# Editing a minibinder against a type IV restriction endonuclease

The target was a restriction endonuclease type IV Mrr domain-containing protein.

Target sequence: MQEFKVERIIKEWFKKRGYIVEEEFLGPGGNKIDMRARKNQEQWIVEAKGDYDRNTAQYQVNFDTGIGQLVKSISTVNENISYAICIPFTRTEQHKRLSYRLILPKYSESIVFERLNINLILIRDDRSVEVVESKNVRKFLKNLKKSQKS

Starting binder sequence: GIVDTANFSPEQRKERYEELERQLKEAGKDAERKKAVVANLLKLADDVAKSEHPLLVKVLEAIAEAQQ

The two are predicted to dock like this:
Amino acid sequence: MQEFKVERIIKEWFKKRGYIVEEEFLGPGGNKIDMRARKNQEQWIVEAKGDYDRNTAQYQVNFDTGIGQLVKSISTVNENISYAICIPFTRTEQHKRLSYRLILPKYSESIVFERLNINLILIRDDRSVEVVESKNVRKFLKNLKKSQKS
Amino acid sequence: GIVDTANFSPEQRKERYEELERQLKEAGKDAERKKAVVANLLKLADDVAKSEHPLLVKVLEAIAEAQQ
């Protein structure tokens, strides 16, 4: 799924949930932000990454770069601001297909997601959206790692 | 100032991380010193994200700790 499709799906998903969505704006210090979604006092800052069925190293670089871009947008840890990286994510491993499933377990021992309030937003093949809340990301990735090893 | 690490070797980037981690511990609760260290950790994170995932995770954890 190309990145522009990932961006379109997540923007529409937030809009349908009553958020005002702002695209391609400058955050603190002039850092470019892909998307901000606001509803009442709730705010989301979202970085979207696509896939292109490249080698595993390229998926790792795409994800890591996305995290780096989000972290540059964090001026302080704030309970009212949720950060997210949004990626395509199949429900099952498909027949040796390259995906973020292969690289995500490398974060399974990290506290970064819960400490910085970084959520995972997963876009399935049927275009459904799943949110893994920041406090649950480490457990989700550990379970993902176990399922791939057994 | 922010030190540019784009041309550092992997070993030099690891040494830079270790130095910044020490500076972070030495800063304690000094908000201005922590802010300066975090700016350098962010620069290092950007450079290591391209090829050095294990070091990136350590850098991000240091940033997360500093922001607590």

All structures and binding effects described here were computed, and none was measured.

## Step 1: H53I, E61D and Q67E

The binder's His53 hydrogen-bonded to the target's Gln60 and Asp64 and lay against Lys106 and Tyr107. Binder Glu61 hydrogen-bonded to target Ser110 and touched Val112, while binder Gln67 grazed target Ile74, Thr76 and Val77.

Together, the edits were predicted to reduce affinity greatly, and no reliable complex emerged. Isoleucine cannot make histidine's side-chain hydrogen bonds, one possible cause. The starting design remained the parent sequence, the best so far and the basis for further edits.

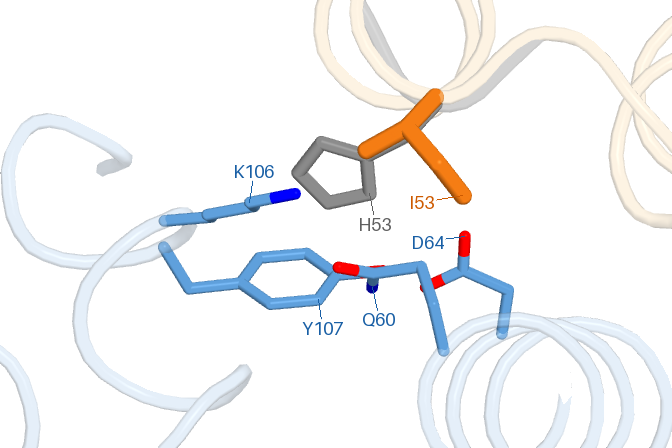
H53I overlaid on the parent's pose near target Gln60, Asp64, Lys106 and Tyr107, with the old side chain gray, the new one orange and target residues blue. These views use one predicted model apiece and draw its polar contacts as dashes; the discussion ignores those that don't recur across predictions.

## Step 2: D46P, L60M and A64R

Binder Asp46 formed a salt bridge with target Lys72. On the binder's third helix, Leu60 rested on target Ile67, Val71 and Val112, and Ala64 on target Arg115 and Leu116.

This variant fell far short of the parent sequence in predicted binding and could not be placed with confidence. Proline may have distorted the second helix, and arginine may have been repelled by target Arg115.

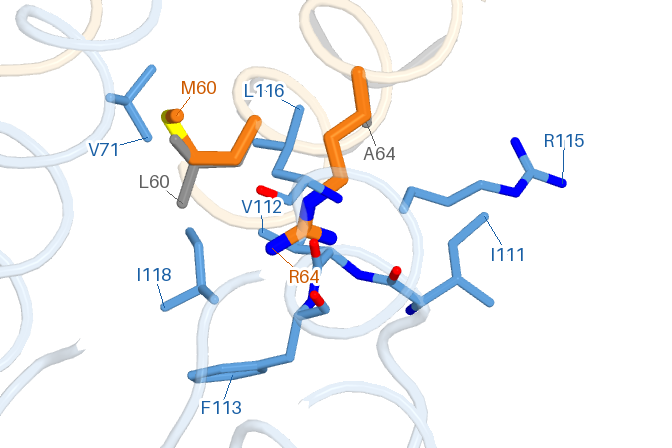
L60M and A64R overlaid on the parent's pose near target Val71, Val112, Arg115 and Leu116.

## Step 3: E61Q, A64I and Q67N

These edits replaced the binder's Glu61, which bonded to target Ser110, its Ala64, beside target Arg115 and Leu116, and its loosely engaged Gln67.

Predicted recognition was much poorer than in the parent sequence, and the binding mode was uncertain. Isoleucine, which branches close to the backbone, may have been too bulky for alanine's place.

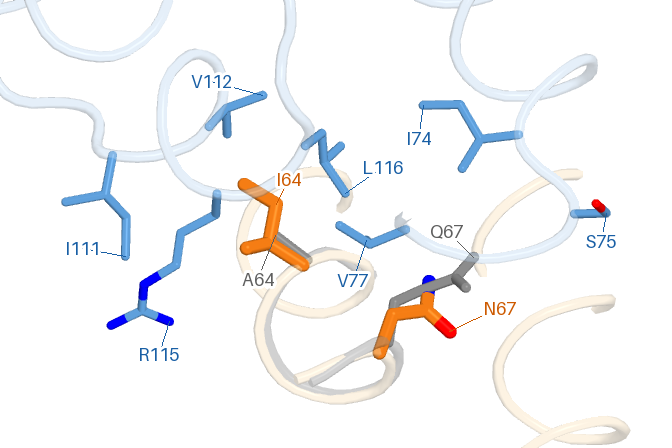
A64I and Q67N overlaid on the parent's pose near target Ile74, Val77, Arg115 and Leu116.

## Step 4: L60I and I63L

Binder Leu60 and Ile63 both touched target Val71, with Leu60 also reaching Ile67 and Val112.

The substitutions sharply reduced computed affinity and left no dependable pose. Leucine and isoleucine differ only in branching, so this hydrophobic patch probably demanded a particular shape.

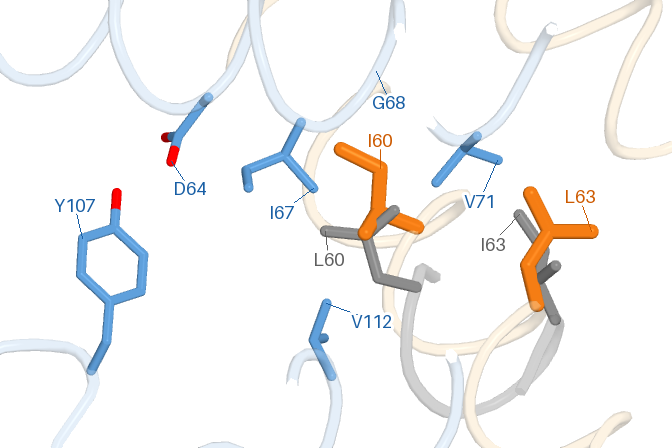
L60I and I63L near target Ile67, Gly68, Val71 and Val112.

## Step 5: D46N and L60I

Here the edit to binder Leu60, on the target's hydrophobic patch, was paired with neutralizing binder Asp46, the partner of target Lys72.

With both made, predicted recognition deteriorated, and the pose was again uncertain. L60I was common to this loss and the larger one in step 4, which cast suspicion on it without isolating it.

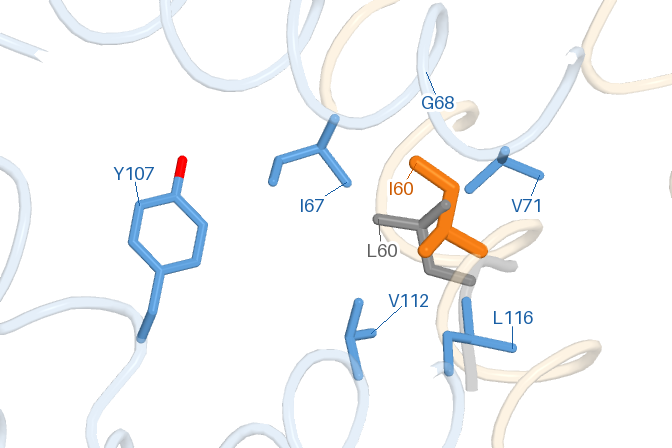
L60I near target Ile67, Val71, Val112 and Leu116.

## Step 6: D46N, K50M and A64E

Binder Asp46 paired with target Lys72, binder Lys50 brushed target Val61 from a loop, and binder Ala64 met target Arg115 and Leu116.

The combination was strongly affinity-reducing in the prediction, with no trustworthy complex. Glutamate might have complemented target Arg115, but its size and charge may have fitted poorly beside Leu116.

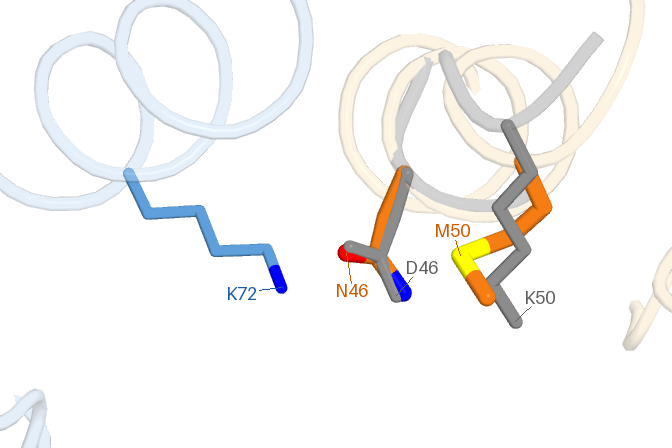
K50M and D46N overlaid on the parent's pose, with target Lys72.

## Step 7: L56K, V57T and E61Q

The binder's Leu56 lay against target Asp64, its Val57 against target Tyr107, and its Glu61 bonded to target Ser110.

This binder was predicted to underperform the parent sequence by a wide margin, and its position was unresolved. Making two hydrophobic contacts polar may have cost more than lysine could gain near target Asp64.

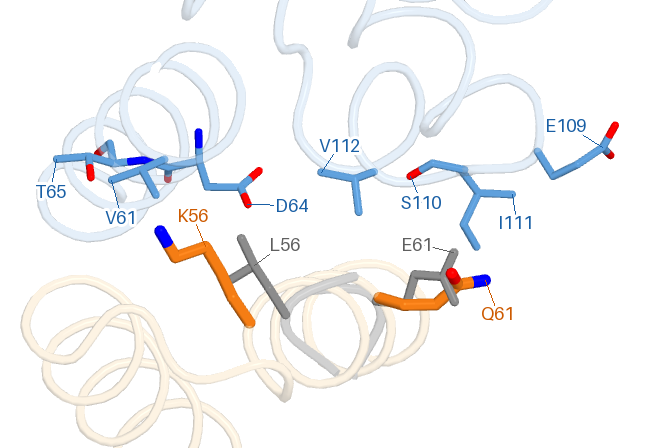
L56K and E61Q near target Asp64, Thr65, Ser110 and Val112.

## Step 8: A49Q, E61D and Q67R

Binder Ala49, in the loop, touched target Asp64. Binder Glu61 contacted target Ser110 and Val112, and binder Gln67 only skimmed the target loop around Ile74.

Predicted recognition was greatly improved, and this variant became the parent sequence. Binder Asp61 kept the Ser110 bond and added hydrogen bonds to the backbone of target Ile111 and Val112. Binder Arg67 bonded to the backbone of target Val71 and Ile74, whereas Gln49 made only glancing contacts. Binder Ala64 also gained target Val112.

The shorter aspartate probably placed its carboxylate well for the backbone NH groups at the start of a target helix. Yet E61D had also been part of step 1, so its effect could not be separated from its companions.

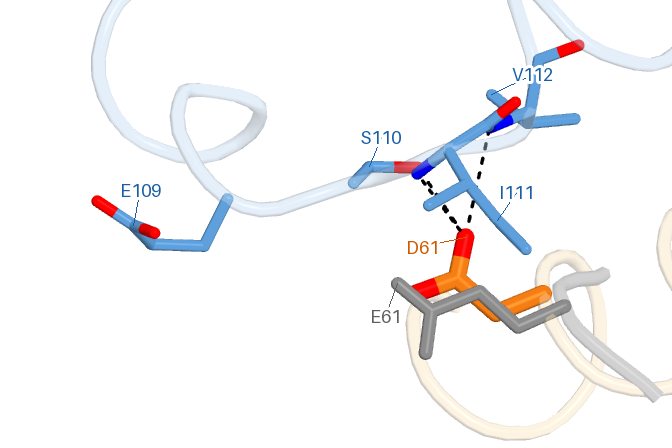
E61D near target Glu109, Ser110, Ile111 and Val112.

## Step 9: H53L, E65Y and R67K

Binder His53 bonded to target Gln60 and Asp64, binder Glu65 formed a salt bridge with target Arg115, and binder Arg67 bonded to the target backbone.

The substitutions greatly lowered predicted affinity, and no convincing pose remained. As in step 1, an aliphatic residue at binder position 53 could not supply the histidine's hydrogen bonds, which may have contributed.

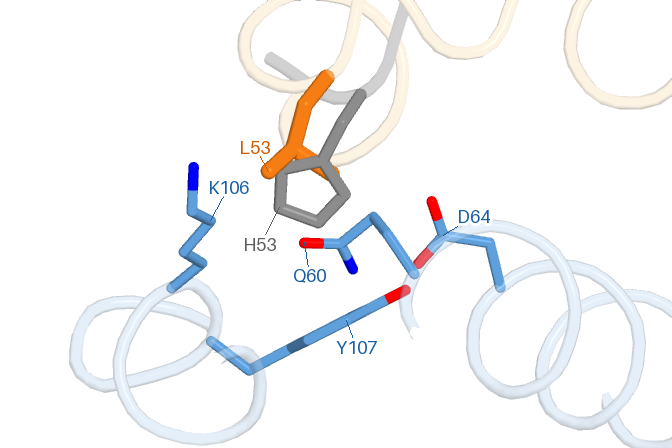
H53L overlaid on the parent's pose near target Gln60, Asp64, Lys106 and Tyr107.

## Step 10: L42F, L56M and D61E

Binder Leu42 sat against target Val71 and Lys72, binder Leu56 against target Asp64, and binder Asp61 bonded to the target from Ser110 to Val112.

Once these edits were made, modelled recognition deteriorated severely and the pose became unreliable. Restoring glutamate probably gave up the backbone bonds, although phenylalanine may also have crowded the interface.

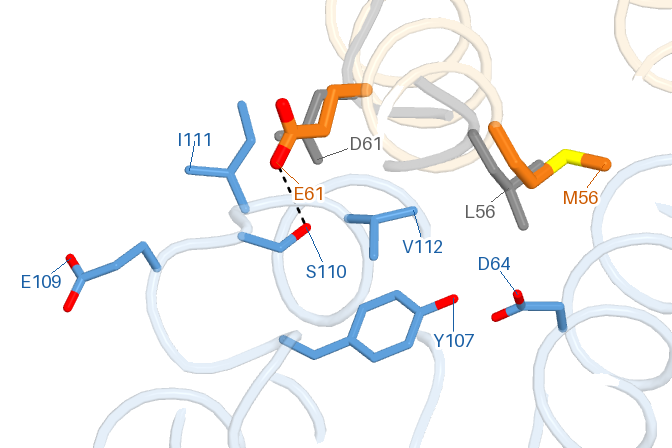
D61E and L56M near target Asp64, Ser110, Ile111 and Val112.

## Step 11: L42W, L60Y and E65A

The binder's Leu42 touched target Val71 and Lys72, its Leu60 touched target Val71 and Val112, and its Glu65 paired with target Arg115.

These changes were predicted to be heavily affinity-reducing. Binder Trp42 kept the old contacts, but Tyr60 traded both valines for target Ile67, Gly68 and a bond to the Asp64 backbone. Binder Ala65 lost the salt bridge, and His53 lost its bond to target Gln60, although binder Lys50 gained target Val61. The large rings may have shifted the binder out of its close fit.

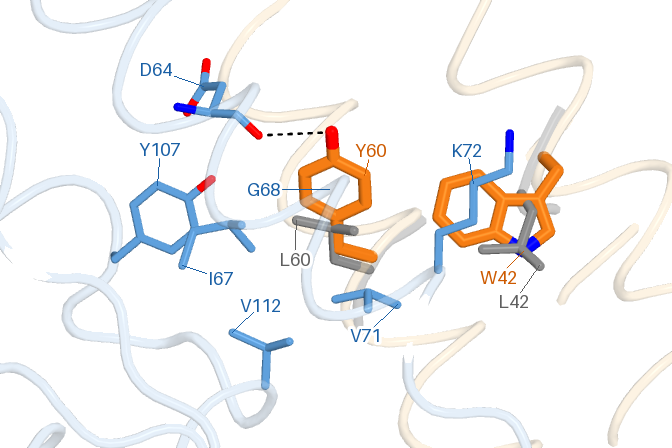
L60Y and L42W near target Asp64, Ile67, Gly68, Val71 and Lys72.

## Step 12: H53I, E65R and R67E

This step replaced binder His53, bonded to target Gln60 and Asp64. It also reversed the charges of binder Glu65, paired with target Arg115, and binder Arg67, bonded to the target backbone.

The variant trailed the parent sequence badly in predicted binding and had no credible pose. Beyond the loss of histidine, binder Arg65 may have repelled target Arg115, and Glu67 could not donate arginine's hydrogen bonds.

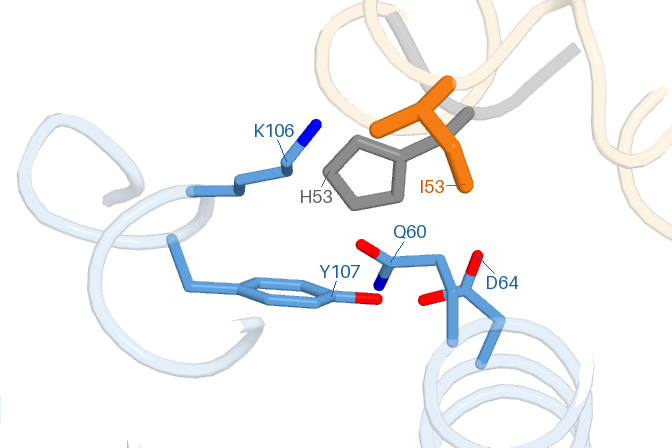
H53I overlaid on the parent's pose beside target Gln60, Asp64, Lys106 and Tyr107.

## Step 13: D46L, K50R and L60G

Binder Asp46 paired with target Lys72, binder Lys50 lightly touched target Val61, and binder Leu60 covered target Val71 and Val112.

Computed recognition was far poorer than in the parent sequence, with the complex poorly defined. Glycine probably left a cavity over the valines and loosened the binder's helix.

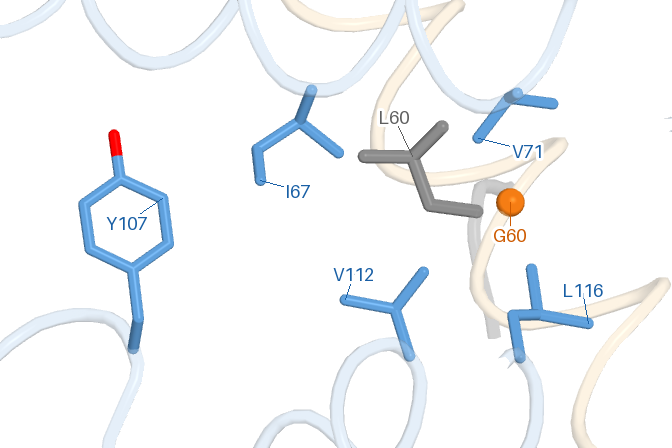
L60G near target Ile67, Val71, Val112 and Leu116.

## Step 14: A64I and R67E

Binder Ala64 fitted against target Val112 and Leu116, while binder Arg67 bonded to the backbone of target Val71 and Ile74.

The pair reduced predicted affinity substantially and gave no reliable placement. Crowding at binder position 64 was plausible, as was an unfavorable carboxylate near the target's backbone carbonyls.

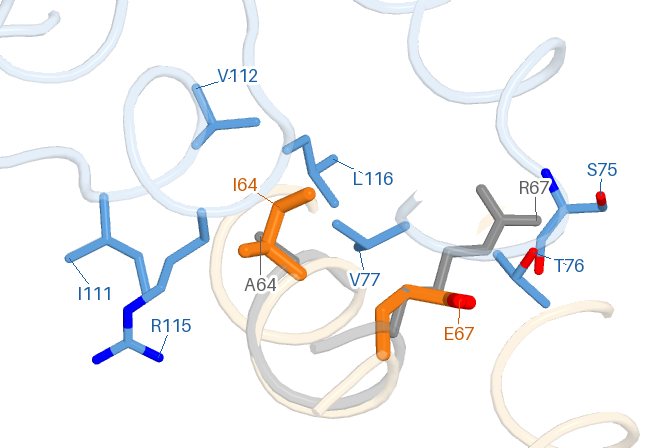
R67E and A64I overlaid on the parent's pose near target Ser75, Val77, Val112 and Leu116.

## Step 15: V57Q, D61T and A64V

The binder's Val57 touched target Tyr107, its Asp61 bonded to target Ser110 through Val112, and its Ala64 met target Val112 and Leu116.

With these edits, predicted recognition declined steeply and the pose was doubtful. Threonine lacked the carboxylate, and even valine may have been too large to replace alanine.

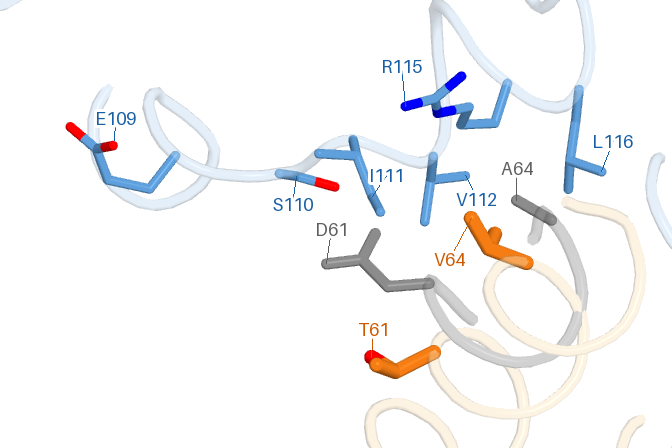
A64V and D61T near target Ser110, Ile111, Val112 and Leu116.

## Step 16: D61M, E65D and Q68N

Binder Asp61 bonded to target Ser110 through Val112. Binder Glu65 and Gln68 engaged target Arg115 through a salt bridge and a hydrogen bond, respectively.

The set was predicted to be strongly affinity-reducing, and no confident complex formed. Methionine was unlikely to sustain aspartate's bonds, and the two shortened side chains may have added to the loss.

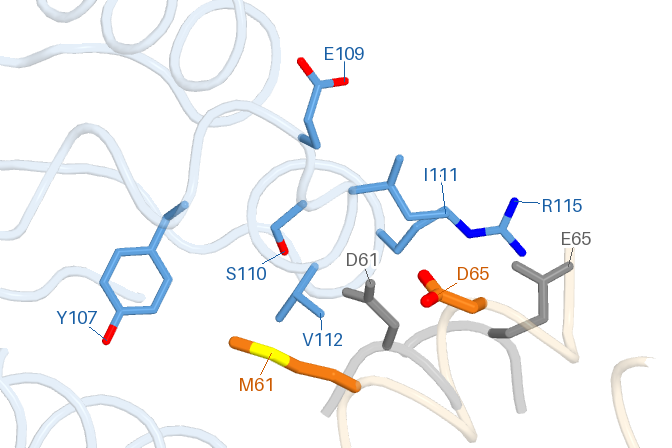
D61M and E65D near target Ser110, Ile111, Val112 and Arg115.

## Step 17: D46E and P54G

Binder Asp46 formed the salt bridge with target Lys72, while binder Pro54, early in the third helix, had no consistent target contact.

This variant outperformed the parent sequence in predicted binding and replaced it. Neither new residue touched the target steadily, so the salt bridge was gone, as was the bond from binder Gln68 to target Arg115. Binder Gln49 and Lys50 settled against target Thr65 and Val61, respectively. Glycine may have let the neighboring loop adjust, but the contacts did not clearly explain the gain.

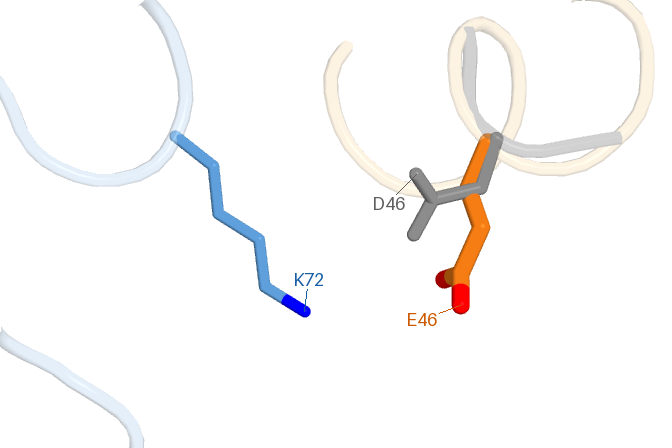
D46E beside target Lys72.

## Step 18: E21K, L56F and R67L

Binder Glu21, on the first helix, made no steady target contact. Binder Leu56 touched target Asp64, and binder Arg67 bonded to the backbone of target Val71 and Ile74 and now rested on Leu116.

Predicted recognition improved, and the variant became the parent sequence. Binder Lys21 stayed clear of the target, Phe56 lay against target Asp64, and Leu67 kept target Leu116 while giving up the hydrogen bonds. Better nonpolar packing may have compensated, although no edit was tested alone.

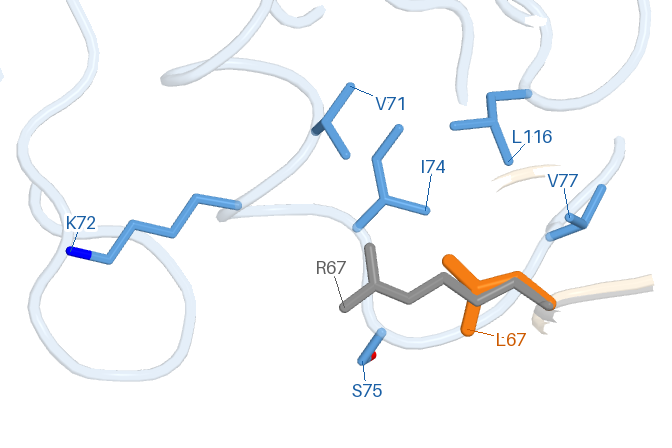
R67L near target Val71, Ile74, Val77 and Leu116.

## Step 19: V57N and E65D

Binder Val57 lay against target Tyr107, and binder Glu65 now lay against target Ile111.

The substitutions reduced predicted affinity and were not kept. Binder Asn57 retained Tyr107 and bonded to target Ser110, while binder Asp65 formed a salt bridge with target Arg115. However, binder Gln49 and Lys50 lost target Thr65, and binder Gln68 lost a bond to the Arg115 backbone. The new polar pairs apparently did not repay these losses and the cost of shedding water.

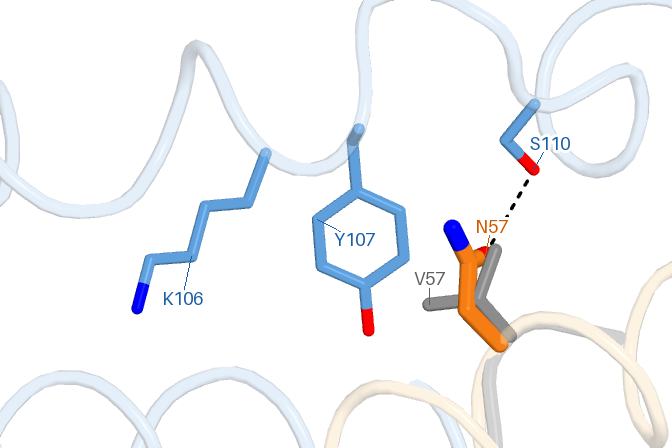
V57N near target Lys106, Tyr107 and Ser110.

## The resulting design

The best design came from step 18 and carried E21K, D46E, A49Q, P54G, L56F, E61D and Q67L. It was predicted to bind far better than the starting design, with a confidently modelled interface.

Final binder sequence: GIVDTANFSPEQRKERYEELKRQLKEAGKDAERKKAVVANLLKLAEDVQKSEHGLFVKVLDAIAEALQ

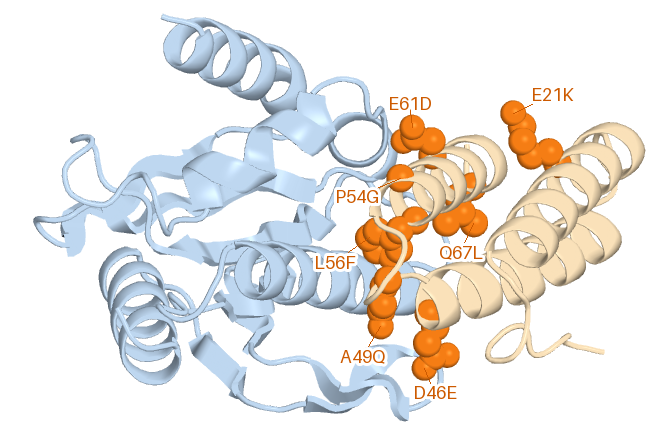
The final complex, with the target pale blue, the binder pale orange and side chains that differ from the start as orange spheres.

## What the predictions favored

Because edits always came in groups, these preferences were inferences. The binder's third helix carried most of the interface. The predictions favored Leu60 and Ile63, supported by Leu42, around target Val71, with Leu60 also reaching Val112. They favored a small alanine at binder position 64 beside target Leu116. Every variant that altered one of these four residues fared worse.

Two polar binder residues flanked this core: His53, bonding to target Gln60 and Asp64, and Asp61, whose short acidic side chain engaged target Ser110 and the following backbone. Nonpolar side chains suited binder positions 56 and 57, against target Asp64 and Tyr107. Binder position 67 accepted arginine or leucine, while Glu65 and Gln68 were best retained near target Ile111 and Arg115. In the binder's loop, Gln49 and Lys50 added contacts around target Val61 and Thr65.

The predictions argued against reshaping the hydrophobic core, enlarging Ala64, replacing either polar anchor or putting an acid at binder position 67. They gave little reason to pursue salt bridges for their own sake, since the best design had none with the target.